# Mutating a minibinder against a bacterial nuclear transport factor 2 family protein

A tryptophan on one of the target's strands marks this site, alongside an arginine-bearing loop and a helix rich in polar side chains. The target is a bacterial protein of the nuclear transport factor 2 family, and the binder is a helical miniprotein of 88 residues.

Target sequence: MVTLELMRKISAAFNSRDVERIVDCFAEGATFCLARGPEPVGRTLKGKTAIRQALSDRFTQIPDMRWEGQDYILAGDHAVSLWIVRGKGADGEELNYQGCDIYRFEGDKIIDKNTFWKIVEHKERL

Starting binder: DFEKLLDGYYRALVLYAKDYEGFDEKDLKKIEKEYKKFKKKALKKLSESSRNNLNAYKLFKKFLKEVKKEFGLNKFNVVEFQREQYHI

Co-folded model of the target and the binder:
Amino acid sequence: MVTLELMRKISAAFNSRDVERIVDCFAEGATFCLARGPEPVGRTLKGKTAIRQALSDRFTQIPDMRWEGQDYILAGDHAVSLWIVRGKGADGEELNYQGCDIYRFEGDKIIDKNTFWKIVEHKERL
Amino acid sequence: DFEKLLDGYYRALVLYAKDYEGFDEKDLKKIEKEYKKFKKKALKKLSESSRNNLNAYKLFKKFLKEVKKEFGLNKFNVVEFQREQYHI
């Protein structure tokens, strides 16, 4: 059964931006579904190697990327985290979006992490 | 890190080519071979002080221009692609 302590440990790992610490939260063969991508579920990262590479690339782009205002909903082997992702990239990308993750666990390891971001519409991008 | 950022741009191009332009394994291997050659040549010419984030982007755009010529890619903006696809 997923605990608040486990969810806080995972959030702390992500906010450390220590890629190996984050990857260690996932089970072998786990999936990480990004908020956008070519499929209805977004882009699926399958397994630790893919997850590691995507996290490394993202933190290289936005070295101060972080998830703030964490709140949680716990439901057996599932959990939801709610947050605001923030960060500023060298290319001028600025993150300030509400979002959530739906987690599924096997034991204390993530077997699926499904991420959703709010879409913020700006006049200059329309 | 200059090289990490450049390689990240390259990986974004590979994802785009594979998932949105339908490039097969043969084409992707050819692009990889050309990227490795291009990067090696470019790193020989750059001083340590010139290895910054802006120059990583500019260098990738030179490589992208050659890939677009050889394969006829339509528009691809690596920065916009990463922003859209890497919602972690």

All structures and effects described here are predicted by computation, and none has been checked by experiment. Each mutant is built on and compared with the baseline, the best design so far. Mutations are always in the binder.

## Lysine 4 to tyrosine

Lys4, in the binder's first helix, only grazes target Thr60. The mutant is expected to be a weaker binder and is dropped. Tyr4 hydrogen-bonds to target Gln53 and Asp57 and rests against Ser56 and Thr60, so the contacts do not explain the loss.

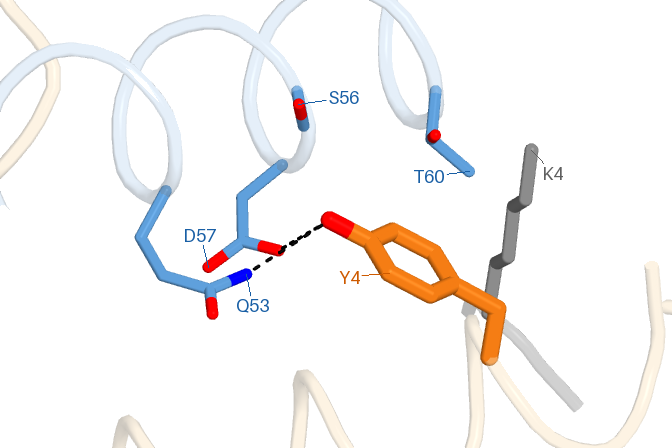
Lysine 4 to tyrosine near target Gln53, Ser56, Asp57 and Thr60, with the old side chain gray, the new one orange and target residues blue. In every panel, a dashed line is a polar contact in that particular model; some don't hold up in repeat predictions, and the text doesn't count them.

## Valine 79 to tyrosine, glutamate 84 to aspartate, isoleucine 88 to histidine

In the fourth helix, Val79 touches target Asp91 and Glu84 forms a salt bridge with target Arg36. The terminal Ile88 nestles among target Phe32, Leu34, Ala54, Leu55 and Arg58. The modelled interaction gets weaker, and the baseline stays. The mutant has no reliable placement. Polar histidine may suit that greasy pocket poorly, but no mutation is tested alone.

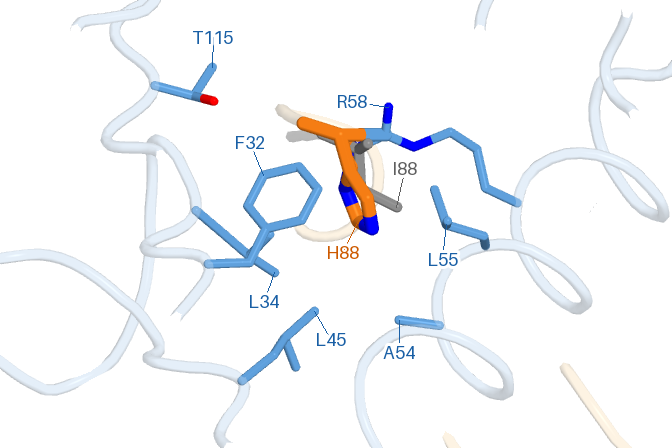
Isoleucine 88 to histidine among target Phe32, Leu34, Leu55 and Arg58.

## Tyrosine 20 to tryptophan, phenylalanine 81 to tyrosine

Tyr20, in the first helix, lies against target Pro38, while Phe81, in the fourth, brushes target Arg43. This pair is expected to make a much weaker binder and is discarded. Its position on the target is uncertain, and either larger side chain might be hard to accommodate.

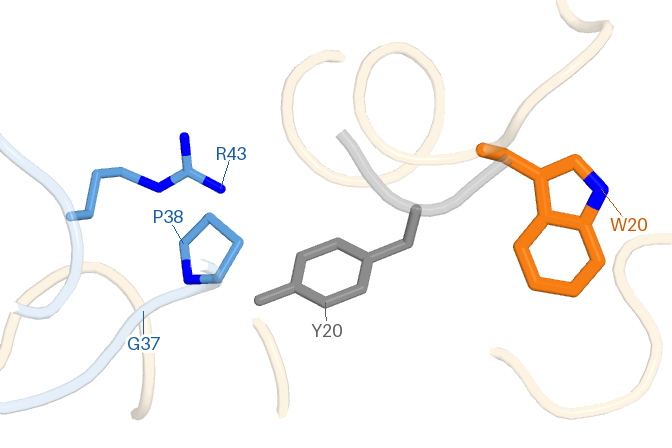
Tyrosine 20 to tryptophan beside target Gly37, Pro38 and Arg43.

## Glycine 8 to serine, glutamate 84 to histidine

Gly8, in the first helix, scarcely reaches target Asp57, and Glu84 pairs with target Arg36. The modelled interaction gets stronger, and this mutant becomes the baseline. Ser8 fits against target Asp57 and Gln61 and hydrogen-bonds to the latter, while His84 has no persistent contact. The small hydroxyl group plausibly outweighs the lost salt bridge, though the mutations are not separated.

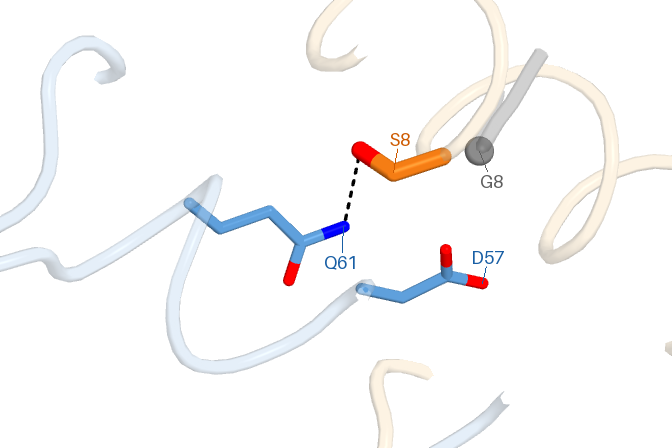
Glycine 8 to serine next to target Asp57 and Gln61.

## Alanine 12 to aspartate, leucine 15 to threonine, serine 49 to glutamate

In the first helix, Ala12 has no lasting target contact and Leu15 leans on target Arg43. Ser49, in a loop, has none either. The mutant is expected to be a stronger binder, so all three mutations are kept. Asp12 forms a salt bridge with target Arg58 and a hydrogen bond with Gln61, despite the like charge of nearby Asp57. Thr15 still touches target Arg43, and Glu49 gains no partner. Asp12 is a plausible but unproven source of the gain.

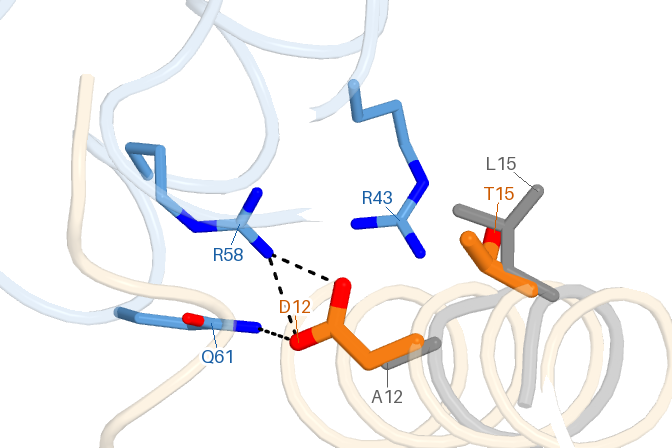
Alanine 12 to aspartate and leucine 15 to threonine, with target Arg43, Arg58 and Gln61.

## Histidine 87 to glutamate

His87, in the binder's tail, makes a backbone-to-backbone hydrogen bond with target Ala35 and touches Ala35, Arg36 and Trp117. The modelled interaction is essentially unchanged, and the baseline keeps histidine. Glu87 preserves the backbone bond and the contacts with target Arg36 and Trp117, which may explain the tolerance.

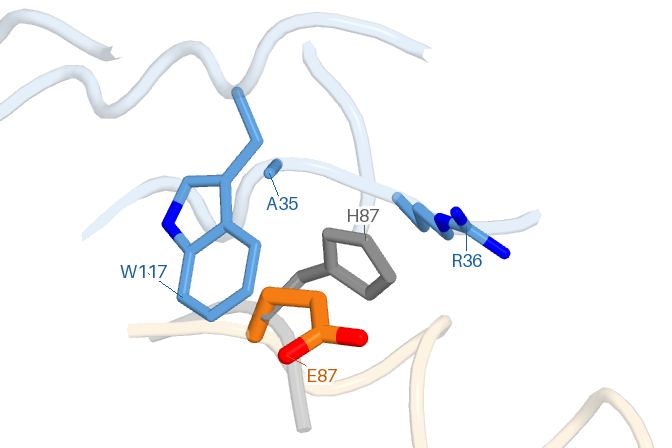
Histidine 87 to glutamate beside target Ala35, Arg36 and Trp117.

## Tyrosine 9 to glutamine, aspartate 19 to tyrosine

Both positions are in the first helix. Tyr9 rests on target Gln61 and Ala90, and Asp19 touches target Pro38 and forms a salt bridge with Arg43. The modelled interaction gets much weaker, so neither mutation is kept. No dependable complex emerges, and losing either the ring or the charge could be responsible.

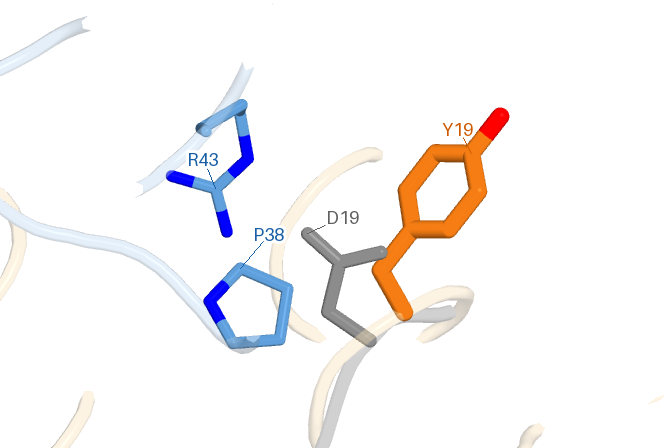
Aspartate 19 to tyrosine near target Pro38 and Arg43, with the mutant overlaid on the baseline's pose.

## Arginine 11 to histidine

Arg11, in the first helix, lies along target Gln53 and forms a salt bridge with Asp57. The mutant is expected to be a far weaker binder and is set aside. It cannot be placed with confidence. Histidine is shorter and mostly uncharged, so it probably cannot replace that ion pair.

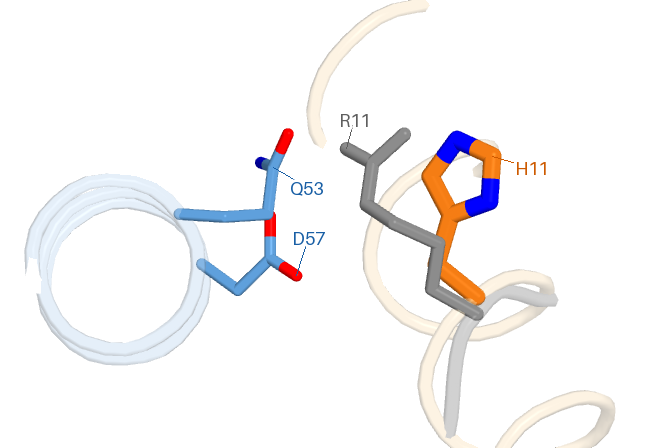
Arginine 11 to histidine near target Gln53 and Asp57, with the mutant overlaid on the baseline's pose.

## Valine 79 to aspartate

In the current baseline, Val79 sits against target Arg125. With aspartate the modelled interaction gets stronger, and the mutation is carried forward. Asp79 itself only skims target Asp91, but binder Gln82 gains a hydrogen bond to target Gln61 and binder Tyr86 settles on target Gly89. The benefit may be indirect, through the seating of the fourth helix.

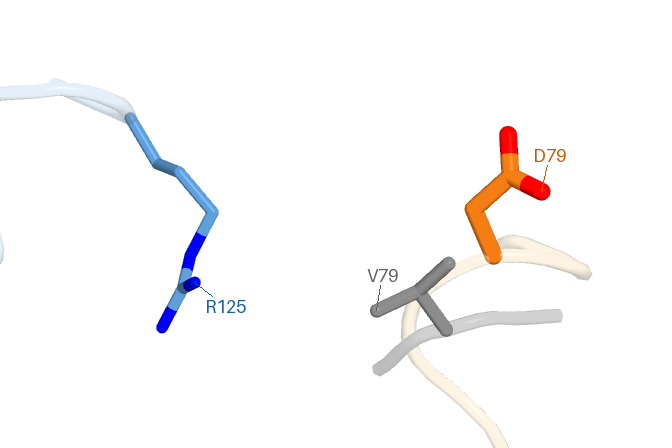
Valine 79 to aspartate with target Arg125.

## Serine 8 to asparagine, aspartate 12 to glutamate

Ser8 and Asp12 both hydrogen-bond to target Gln61, and Asp12 also pairs with target Arg58. A much weaker binder is expected, and the baseline stands. The mutant finds no convincing position. Both side chains grow, which may upset a closely spaced polar network.

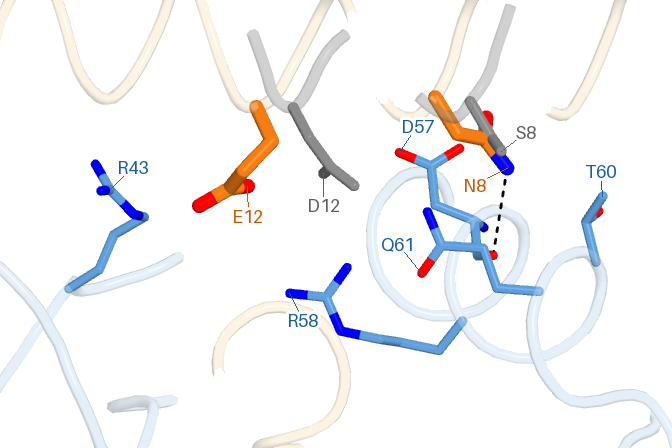
Serine 8 to asparagine and aspartate 12 to glutamate, facing target Asp57, Arg58 and Gln61.

## Aspartate 19 to glutamine, glutamate 80 to tyrosine, arginine 83 to lysine

Asp19 pairs with target Arg43. In the fourth helix, Glu80 grazes target Arg125, while Arg83 touches that arginine and forms a salt bridge with target Glu93. The modelled interaction gets far weaker, and all three mutations are dropped. The binding arrangement is unresolved. Removing the charge at position 19 is again a suspect, but never in isolation.

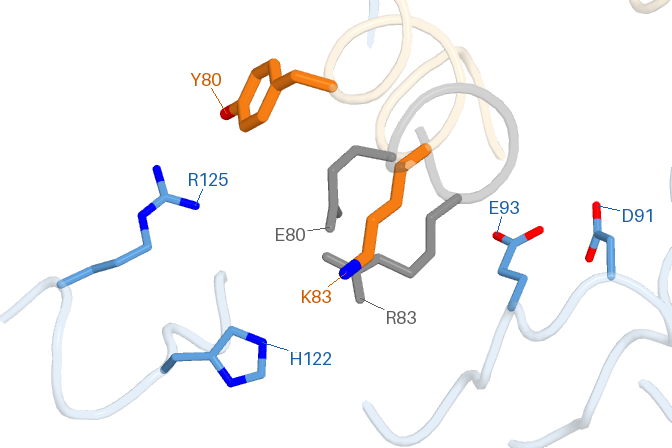
Arginine 83 to lysine and glutamate 80 to tyrosine, near target Asp91, Glu93 and Arg125.

## Glutamine 85 to serine

Gln85, in the fourth helix, hydrogen-bonds to target Arg58 through its backbone. The mutant is expected to bind about equally well, so glutamine stays. Ser85 retains the bond, as suits a contact that needs no particular side chain. Binder Gln82 also takes over from Tyr86 in bonding to the backbone of target Ala90.

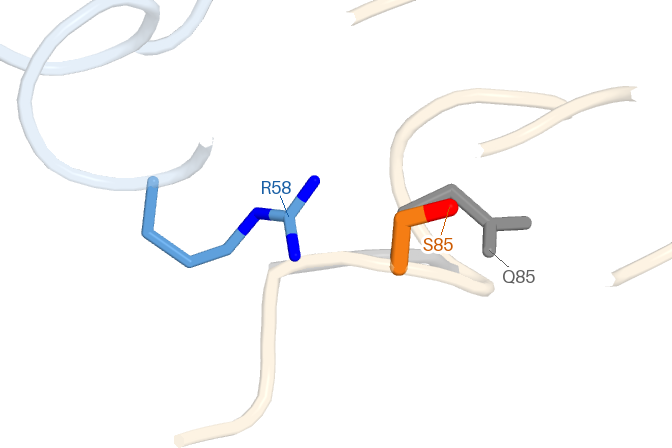
Glutamine 85 to serine beside target Arg58.

## Tyrosine 9 to phenylalanine, aspartate 12 to glutamate, tyrosine 57 to glutamine

Tyr9 touches target Gln61 and Ala90, and Asp12 links target Arg58 and Gln61. Binder Tyr57, in the third helix, covers target Ala90 and Asp91. This combination is expected to be a much weaker binder and is not adopted. Phe9 and Gln57 keep their packing, and Gln57 adds a hydrogen bond to the backbone of target Asp91. Glu12 holds target Arg58 but loses its bond to Gln61, as does binder Gln82, and binder Arg83 loses its salt bridge with target Glu93. These broken polar links may account for the decline.

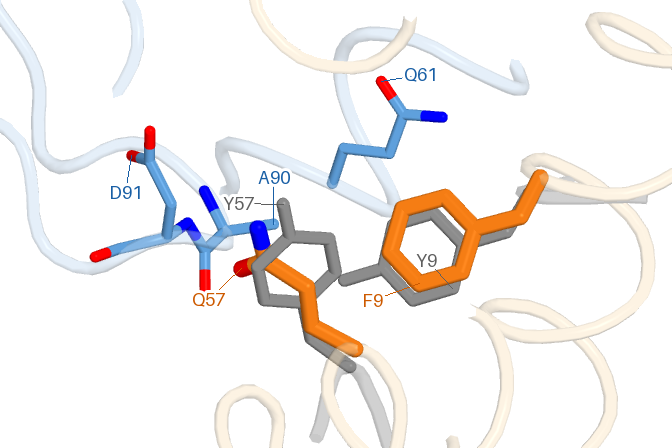
Tyrosine 57 to glutamine and tyrosine 9 to phenylalanine, with target Gln61, Ala90 and Asp91.

## Lysine 4 to arginine, serine 8 to glutamate, glutamine 82 to lysine

Lys4 now rests on target Thr60. Ser8 and the fourth helix's Gln82 both hydrogen-bond to target Gln61. The modelled interaction gets much weaker, leaving the baseline in place. No trustworthy arrangement is found. Glu8 would bring bulk and negative charge close to target Asp57, although the other mutations may contribute.

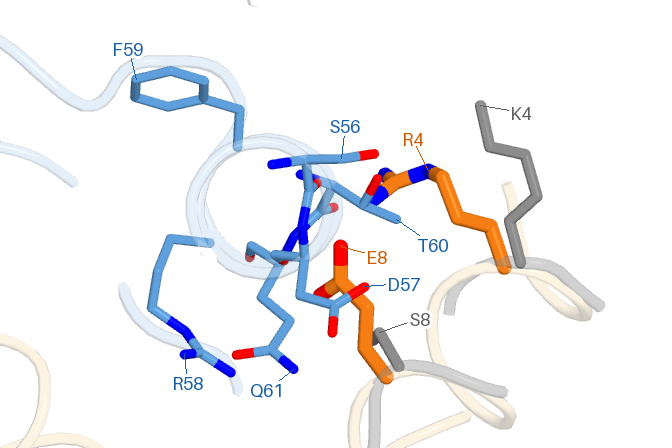
Serine 8 to glutamate and lysine 4 to arginine along target Ser56 to Gln61, with the mutant overlaid on the baseline's pose.

## Serine 8 to alanine, histidine 84 to glutamate

Ser8 bonds to target Gln61, and in this baseline His84 touches and hydrogen-bonds to target Arg36. The mutant is expected to be a far weaker binder and is discarded. Ala8 and Glu84 keep the packing but lose both hydrogen bonds, and Glu84 does not recover its original salt bridge. Binder Gln82 also lets go of target Gln61, and Ile88 of target Trp67. Packing alone seems insufficient at one or both positions.

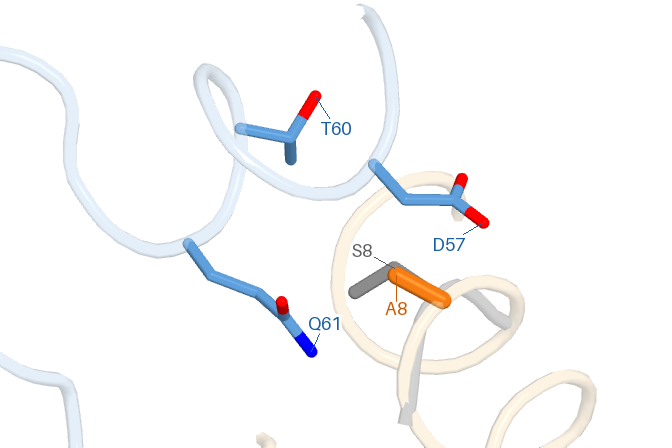
Serine 8 to alanine beside target Asp57, Thr60 and Gln61.

## Leucine 54 to lysine, histidine 87 to glutamate

Leu54, in the third helix, has no regular target contact. His87 holds the backbone of target Ala35 and touches Arg36 and Trp117. The modelled interaction gets stronger, and both mutations enter the baseline. Lys54 gains no partner, while Glu87 keeps the old contacts and adds a salt bridge with target Arg36. Binder Gln85 also hydrogen-bonds to target Arg43. Glu87 alone is neutral on an earlier baseline, so the gain may depend on Lys54 or the intervening Asp79.

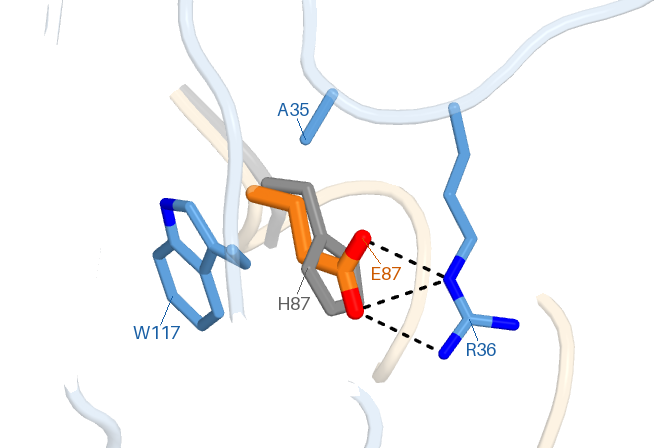
Histidine 87 to glutamate with target Ala35, Arg36 and Trp117.

## The resulting design

The best design carries Ser8, Asp12, Thr15, Glu49, Lys54, Asp79, His84 and Glu87. It is expected to be a much stronger binder than the starting design, and its interface is predicted with confidence.

Final binder: DFEKLLDSYYRDLVTYAKDYEGFDEKDLKKIEKEYKKFKKKALKKLSEESRNNKNAYKLFKKFLKEVKKEFGLNKFNVDEFQRHQYEI

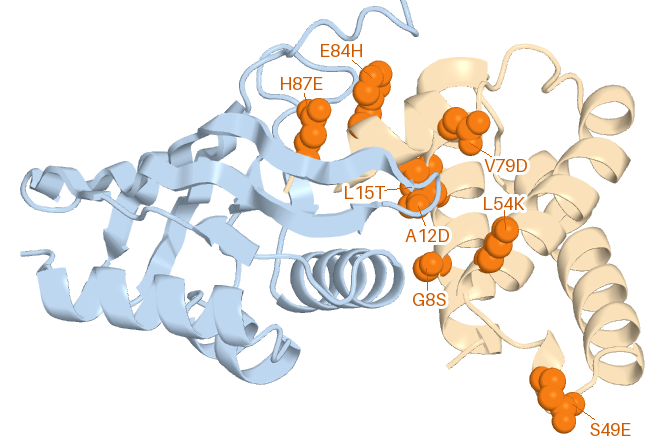
The whole final complex, with the target pale blue, the binder pale orange and side chains that differ from the start as orange spheres.

## What this target wants from a binder

Along the first helix, the predictions favor short polar side chains at binder positions 8 and 12, with serine and aspartate sharing target Gln61 and the aspartate also reaching Arg58. They favor a long positive side chain at 11 for target Asp57, the clearest single requirement. Less certainly, they favor an acid at 19 for target Arg43 and tyrosines at 9 and 20 for packing.

At the other end, the favored arrangement has binder Arg83 pairing with target Asp91 and Glu93, His84 and Glu87 engaging target Arg36, and the backbone of position 87 bonded to target Ala35. Hydrophobic Ile88 lies among target Leu34, Arg58, Met65 and Trp67. Aspartate is preferred to valine at binder position 79, while 85 and 87 tolerate the substitutions tried.

The predictions argue against histidine at 11 and tyrosine at 4, despite that tyrosine's added contacts. They also caution against enlarging positions 8 or 12, removing the hydroxyl at 8 or the charge at 19, and making 88 polar, although each of these warnings comes from mutants with several changes.